The binder covers one continuous face of its target, built from helices that carry acidic and greasy side chains, short strands, and a loop that runs between them. The target is a CBS domain-containing protein from Gammaproteobacteria, and the binder is an antibody Fv, a heavy-chain and a light-chain variable domain. Every structure and every ranking here is computed; no experiment stands behind any of them.

Target sequence: MSKALPHVRVRDIMDTGFGLIEGSATVYQALLMMKELGASFLVVNRRHEDDEYGLVLVSDIARQVLAVDRPPKRVNVYEVMTKPAVYVDPEMDIRYCSRLFARFDLIRALVVEKGQMLGVISPKLLVLDGIFLGLDQQR

Starting binder, heavy chain then light chain: VH: EVQLVESGGGLVQPGGSLRLSCAASGFFFSSAEMTWVRQAPGKGLEWVSYINALTDPIYYADSVKGRFTISRDNSKNTLYLQMNSLRAEDTAVYYCARGRRRSRRRERDVWGQGTLVTVSS VL: DIQMTQSPSSLSASVGDRVTITCQASQDILRLLNWYQQKPGKAPKLLIYDATSLETGVPSRFSGSGSGTDFTFTISSLQPEDIATYYCQQNRNFRATFGQGTKVEIK

Residues are numbered sequentially along each chain. In the starting model, the heavy chain reaches the target's helix at Glu36 and Leu37 through Phe28, and the loop at Thr16 through Glu33. Its second CDR, with Leu54, Asp56 and Pro57, lies over target residues Phe18, Leu20, Tyr53 and the strand from Gln116 to Leu118. The light chain covers the target's Asp12, Leu133 and Asp136, using Leu30, Arg31, Leu32 and Arg92, while its Phe94 packs against Thr16.

The first step is heavy-chain Arg104Met, in the third CDR. Arg104 lies against the target's Lys124, a neighbor of the same charge.

The mutation is predicted to be harmless, neither better nor worse, and the starting design stays the current lead. Met104 only grazes target residues Asp15 and Gly17, while light-chain Leu30 picks up packing on Gln137. Arg104 probably contributes little here, since it faces a like charge.

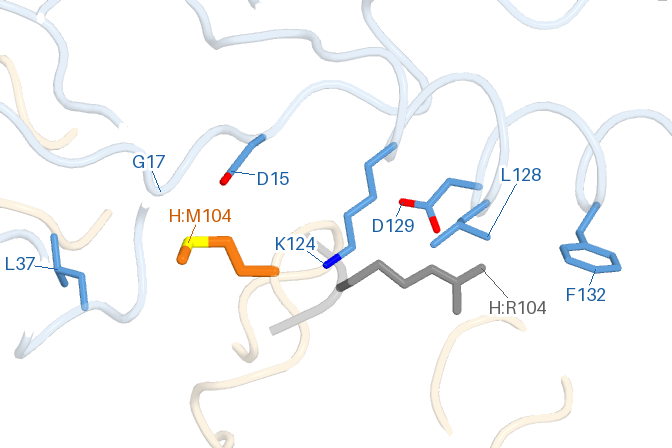
Heavy-chain Arg104Met, with the old side chain in gray, the new one in orange and target residues in blue, including Asp15, Gly17, Leu37 and Lys124. Each close-up shows one of several predicted models, with close polar atoms joined by dashes; the text counts only contacts that most of the models share.

The next step joins heavy-chain Arg102His + heavy-chain Arg105Ser + light-chain Arg31Pro. Arg102 skims the target's Asp12, Ile13, Met14 and Asp129; Arg105 hydrogen-bonds to the backbone of Leu37; light-chain Arg31 forms a salt bridge with Asp136.

The combination is predicted to bind worse, and the lead is unchanged. The model gives no trustworthy placement for the new side chains, so their contacts can't be read. Losing positive charge beside an acidic surface is a likely part of the cause, but the three mutations can't be separated.

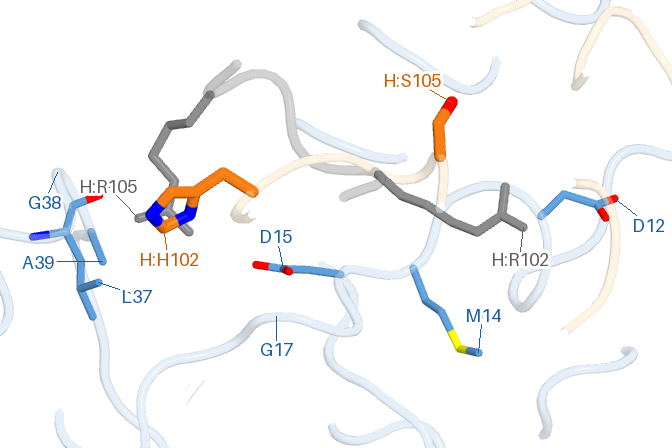
Heavy-chain Arg102His and Arg105Ser laid onto the earlier design's pose, near target residues Asp12, Asp15, Gly17 and Leu37.

Now come heavy-chain Phe28Leu + light-chain Arg92Thr + light-chain Phe94Val. Phe28 packs against the target's Glu36 and Leu37. Arg92 bridges to Asp12 and hydrogen-bonds to the backbone of His7, though it also sits near the like-charged Arg9. Phe94 packs on Thr16.

This set is strongly disfavored by the calculation and is dropped. Again the complex isn't placed reliably. Two aromatic rings shrink and one positive charge disappears, which plausibly weakens the interface, but no single mutation can be blamed.

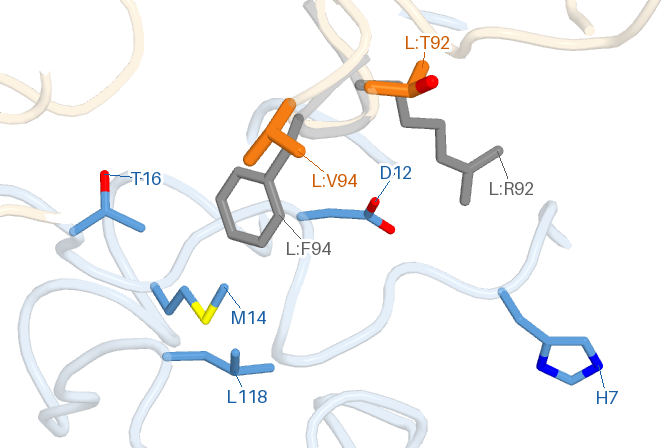
Light-chain Arg92Thr and Phe94Val laid onto the earlier design's pose, with target residues His7, Asp12, Met14, Thr16 and Leu118.

Heavy-chain Arg102Lys follows, alone this time. Arg102 has only the glancing contacts already described, and lysine keeps its positive charge.

The mutation is predicted to be tolerated, with no real change in rank, so the lead stands. Lys102 makes no lasting contact with the target, which suggests that this side chain carries little of the interface.

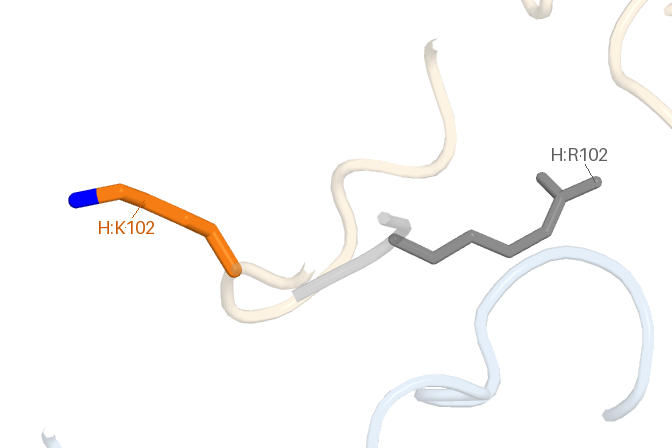
Heavy-chain Arg102Lys, with the old binder laid onto the new pose; no target residue is close enough to be drawn.

The following step combines three heavy-chain mutations, Ala53Pro + Arg101Asn + Ser103Lys. Ala53 has no settled contact, Arg101 brushes the target's Gly17, and Ser103 brushes Asp15 and Leu125.

Together they are predicted to bind better, and this design becomes the current lead. Pro53 packs on Phe18, and Asn101 hydrogen-bonds to Asp15. Lys103 forms a salt bridge with Asp129, hydrogen-bonds to the backbone of Ile13, and packs on Asp15 and Leu125. Ser31 now packs on Gly19 and hydrogen-bonds to the backbone of Leu20, and Glu33 packs on Thr16. A lysine facing acidic residues is a sensible source of the gain, though the mutations are not tested apart.

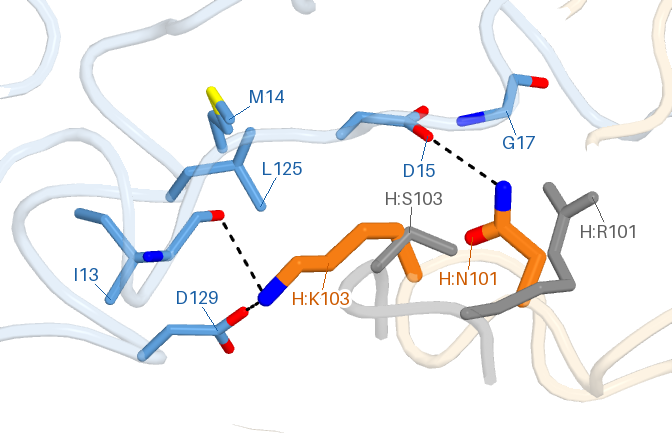
Heavy-chain Ser103Lys and Arg101Asn, near target residues Ile13, Asp15, Gly17, Leu125 and Asp129.

Heavy-chain Ser31Arg is tried next, replacing the small residue that has just settled against Gly19 and the backbone of Leu20.

It is predicted to be very damaging, and the lead keeps its serine. No reliable pose comes out of the model. Arginine is far larger than serine and charged, so it probably doesn't fit where serine lies close to the target.

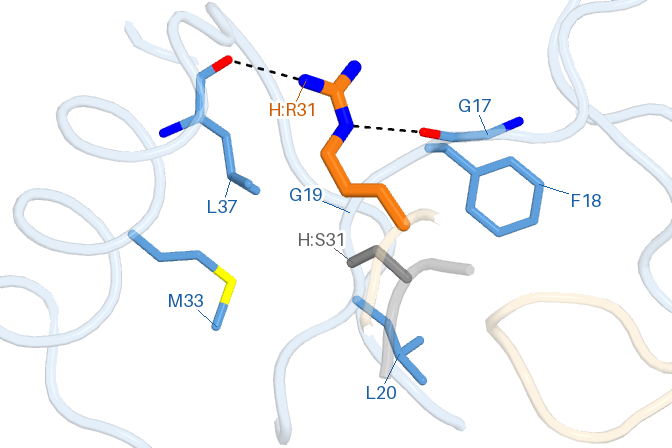
Heavy-chain Ser31Arg, near target residues Phe18, Gly19, Leu20, Met33 and Leu37.

Heavy-chain Pro57Ser changes the residue that packs on the target's Leu118 at the edge of the second CDR.

The calculation sees no meaningful difference, and the lead remains as it is. Ser57 merely skims Met117 and Leu118. Nearby, Glu33 gains a hydrogen bond to the backbone of Gly17, and Asp56 contacts Gln116 through its own backbone instead of its side chain. Light-chain Arg31 gives up its packing on Leu133. These small gains and losses may simply offset each other.

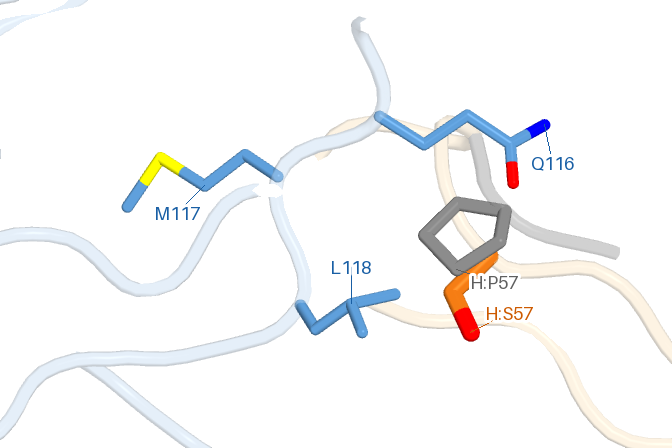
Heavy-chain Pro57Ser, with target residues Gln116, Met117 and Leu118.

Light-chain Arg92Tyr comes next and stands alone. In the current lead, Arg92 still bridges to Asp12, packs on it, and hydrogen-bonds to the backbone of His7.

The variant ranks far lower in the prediction and is not kept. The model can't place it with confidence. Tyrosine is large and can hydrogen-bond, but it has no positive charge to pair with Asp12, and that is the likeliest loss.

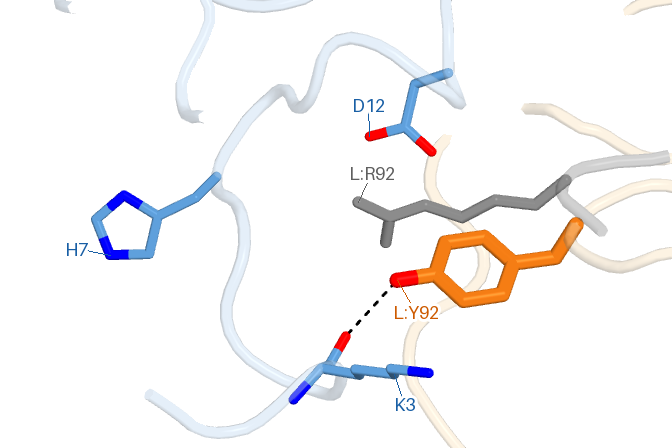
Light-chain Arg92Tyr, with target residues Lys3, His7 and Asp12.

Position 57 returns with heavy-chain Pro57Ala, again replacing the proline that packs on Leu118.

This mutation is favored by the calculation, and the design carrying Ala57 takes over as the current lead. Ala57 itself only grazes Leu118. Around it, Ser30 hydrogen-bonds to the backbone of Leu20, and Asp56 hydrogen-bonds to Tyr53 with its side chain and to Gln116 with its backbone. Arg31 of the light chain loses Leu133, as it does with serine. The added hydrogen bonds may help, but the contacts don't firmly explain why alanine outranks serine.

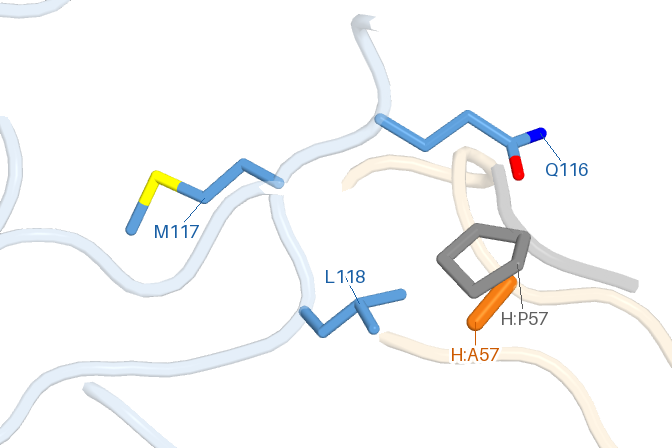
Heavy-chain Pro57Ala, with target residues Gln116, Met117 and Leu118.

Heavy-chain Glu33Gln is a subtle swap: similar size, no charge. Glu33 hydrogen-bonds to the target's Thr16 and packs on Thr16 and Gly17.

It is nonetheless predicted to bind far worse, and Glu33 stays. Gln33 retains the hydrogen bond and packing at Thr16 but loses Gly17. Asp56 gains a salt bridge with Arg46, while Ser30, Lys103 and Arg104 each lose a contact. The missing negative charge may matter, but the contacts don't account for so large a drop.

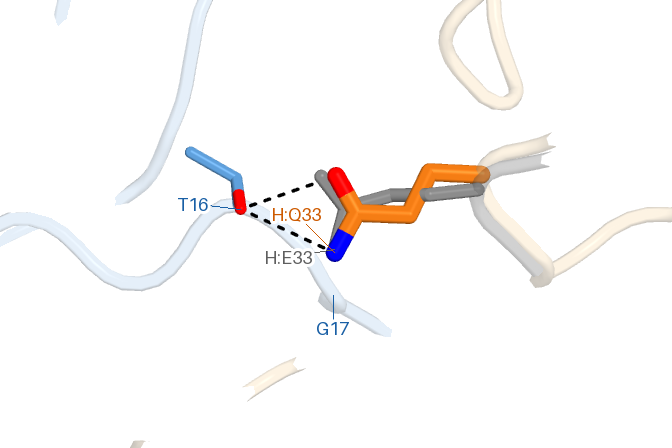
Heavy-chain Glu33Gln, with target residues Thr16 and Gly17.

Heavy-chain Phe27Lys puts a positive charge at a residue that just brushes the target's Glu36.

The mutation is predicted to be severely harmful and goes no further. On charge alone, lysine near glutamate looks attractive, yet the model finds no dependable pose. The slight contact of Phe27 can't explain this; losing a bulky aromatic side chain may disturb the loop itself.

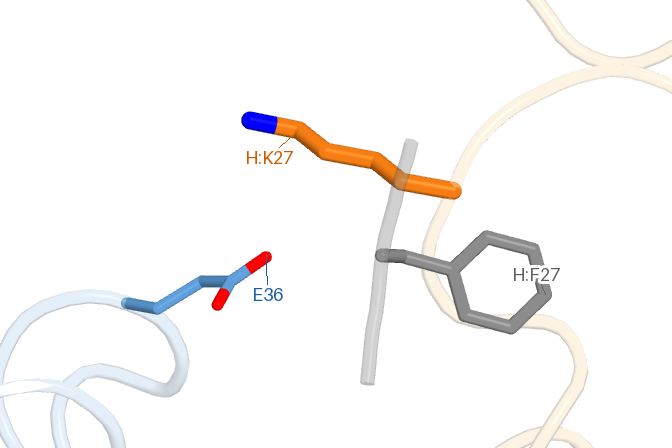
Heavy-chain Phe27Lys, with target residue Glu36.

Light-chain Arg92Phe tests the same arginine once more, now holding its salt bridge with Asp12 in the current lead.

It is strongly disfavored by the calculation, so arginine remains. No new contacts can be read with confidence. As with tyrosine, an aromatic ring can't replace the positive charge opposite Asp12, which is again the probable reason.

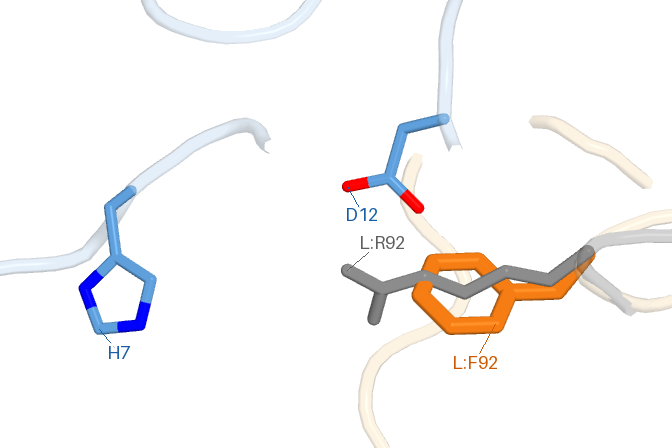
Light-chain Arg92Phe laid onto the earlier design's pose, with target residues His7 and Asp12.

Heavy-chain Leu54Pro alters the center of the second CDR, where Leu54 packs on the target's Phe18, Leu20, Tyr53 and Met117.

The change is predicted to be advantageous, and Pro54 enters the current lead. Pro54 packs on the same four residues. Asp56 gains a salt bridge with Arg46 and Asn101 packs on Gly17, while Ser30 loses its hydrogen bond to Leu20. Proline keeps the surface nonpolar and is more rigid than leucine, which may help, though the direct contacts alone don't show why it ranks higher.

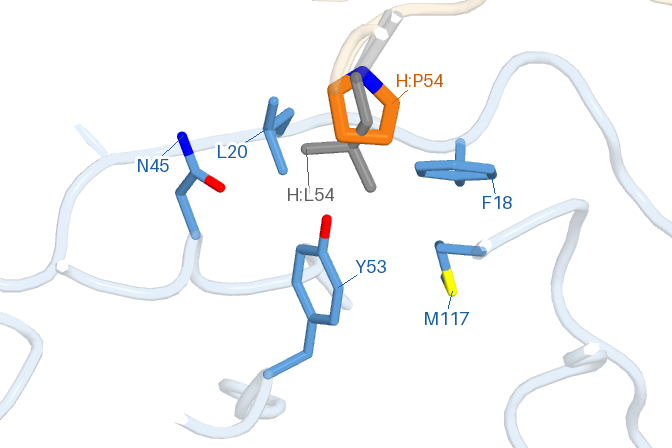
Heavy-chain Leu54Pro, near target residues Phe18, Leu20, Asn45, Tyr53 and Met117.

Light-chain Leu32Phe enlarges a side chain that, in the current lead, only skims Asp12.

The variant is predicted to bind better and becomes the current lead. Phe32 packs on both Asp12 and Leu133, at the cost of Asn101's packing on Gly17. The larger nonpolar ring probably covers more of this patch than leucine does.

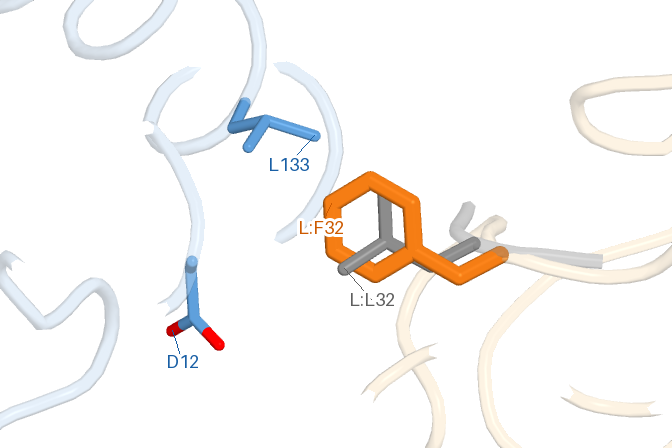
Light-chain Leu32Phe, with target residues Asp12 and Leu133.

Heavy-chain Glu33Gln appears again, now on this newer background, where Glu33 still hydrogen-bonds to Thr16 and packs on Thr16 and Gly17.

Once more it is predicted to be highly damaging, and the lead is left alone. Gln33 keeps only the hydrogen bond to Thr16. Phe28 gains packing on Leu37, but Ser31 loses Gly19 and the backbone of Leu20, and Asn52 loses its hydrogen bond to the backbone of Met117. The repeat supports a need for the negative charge, without showing what that charge does.

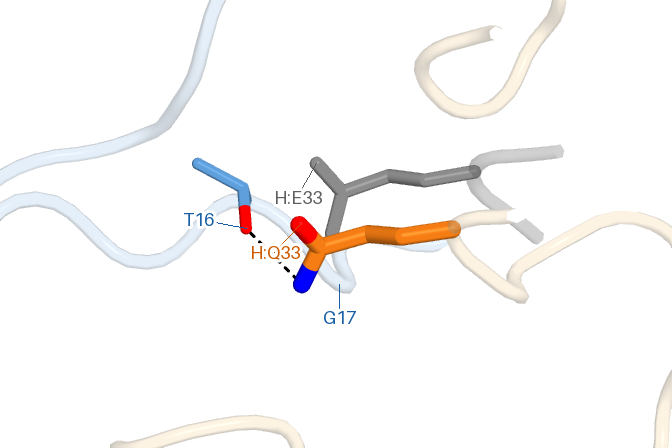
Heavy-chain Glu33Gln in the later design, with target residues Thr16 and Gly17.

The overall best is therefore the design with heavy-chain Ala53Pro + Leu54Pro + Pro57Ala + Arg101Asn + Ser103Lys and light-chain Leu32Phe. It is predicted to rank far above the starting binder.

Final binder, heavy chain then light chain: VH: EVQLVESGGGLVQPGGSLRLSCAASGFFFSSAEMTWVRQAPGKGLEWVSYINPPTDAIYYADSVKGRFTISRDNSKNTLYLQMNSLRAEDTAVYYCARGRNRKRRRERDVWGQGTLVTVSS VL: DIQMTQSPSSLSASVGDRVTITCQASQDILRFLNWYQQKPGKAPKLLIYDATSLETGVPSRFSGSGSGTDFTFTISSLQPEDIATYYCQQNRNFRATFGQGTKVEIK

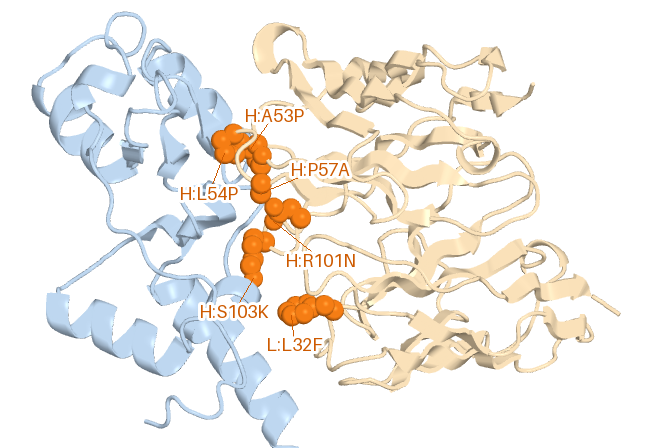
The whole final complex, with the target in pale blue, the binder in pale orange and the side chains that differ from the start as orange spheres.

What this target wants, as far as the predictions go, is positive charge against its acidic helices. Light-chain Arg92 opposite Asp12 is the clearest case: neither tyrosine nor phenylalanine substitutes for it. Lys103 of the heavy chain, facing Asp129, fits the same pattern, though it arrives with two other mutations. Light-chain Arg31 bridges to Asp136, but its replacement is only seen in a group. Positive charge isn't needed everywhere: heavy-chain Arg104 tolerates methionine, and Arg102 can become lysine without a change in rank.

Over the target's Phe18, Leu20, Tyr53 and Met117, the predictions favor compact nonpolar residues in the second heavy-chain CDR, with Pro54 supported on its own and Pro53 only in combination. Position 57 favors alanine, while serine merely matches proline. On the light chain, an aromatic at position 32 suits the patch around Asp12 and Leu133.

The heavy chain's first CDR leaves less room for change. The predictions favor keeping Glu33 negatively charged beside Thr16, Ser31 small beside Gly19, and Phe27 aromatic. Phe28 and light-chain Phe94 are best kept too, with more doubt, because they change only together with Arg92. What to avoid is neutralizing Arg92 or Glu33, placing a bulky charged side chain at position 31, or judging a residue like Phe27 only by how little it touches the target.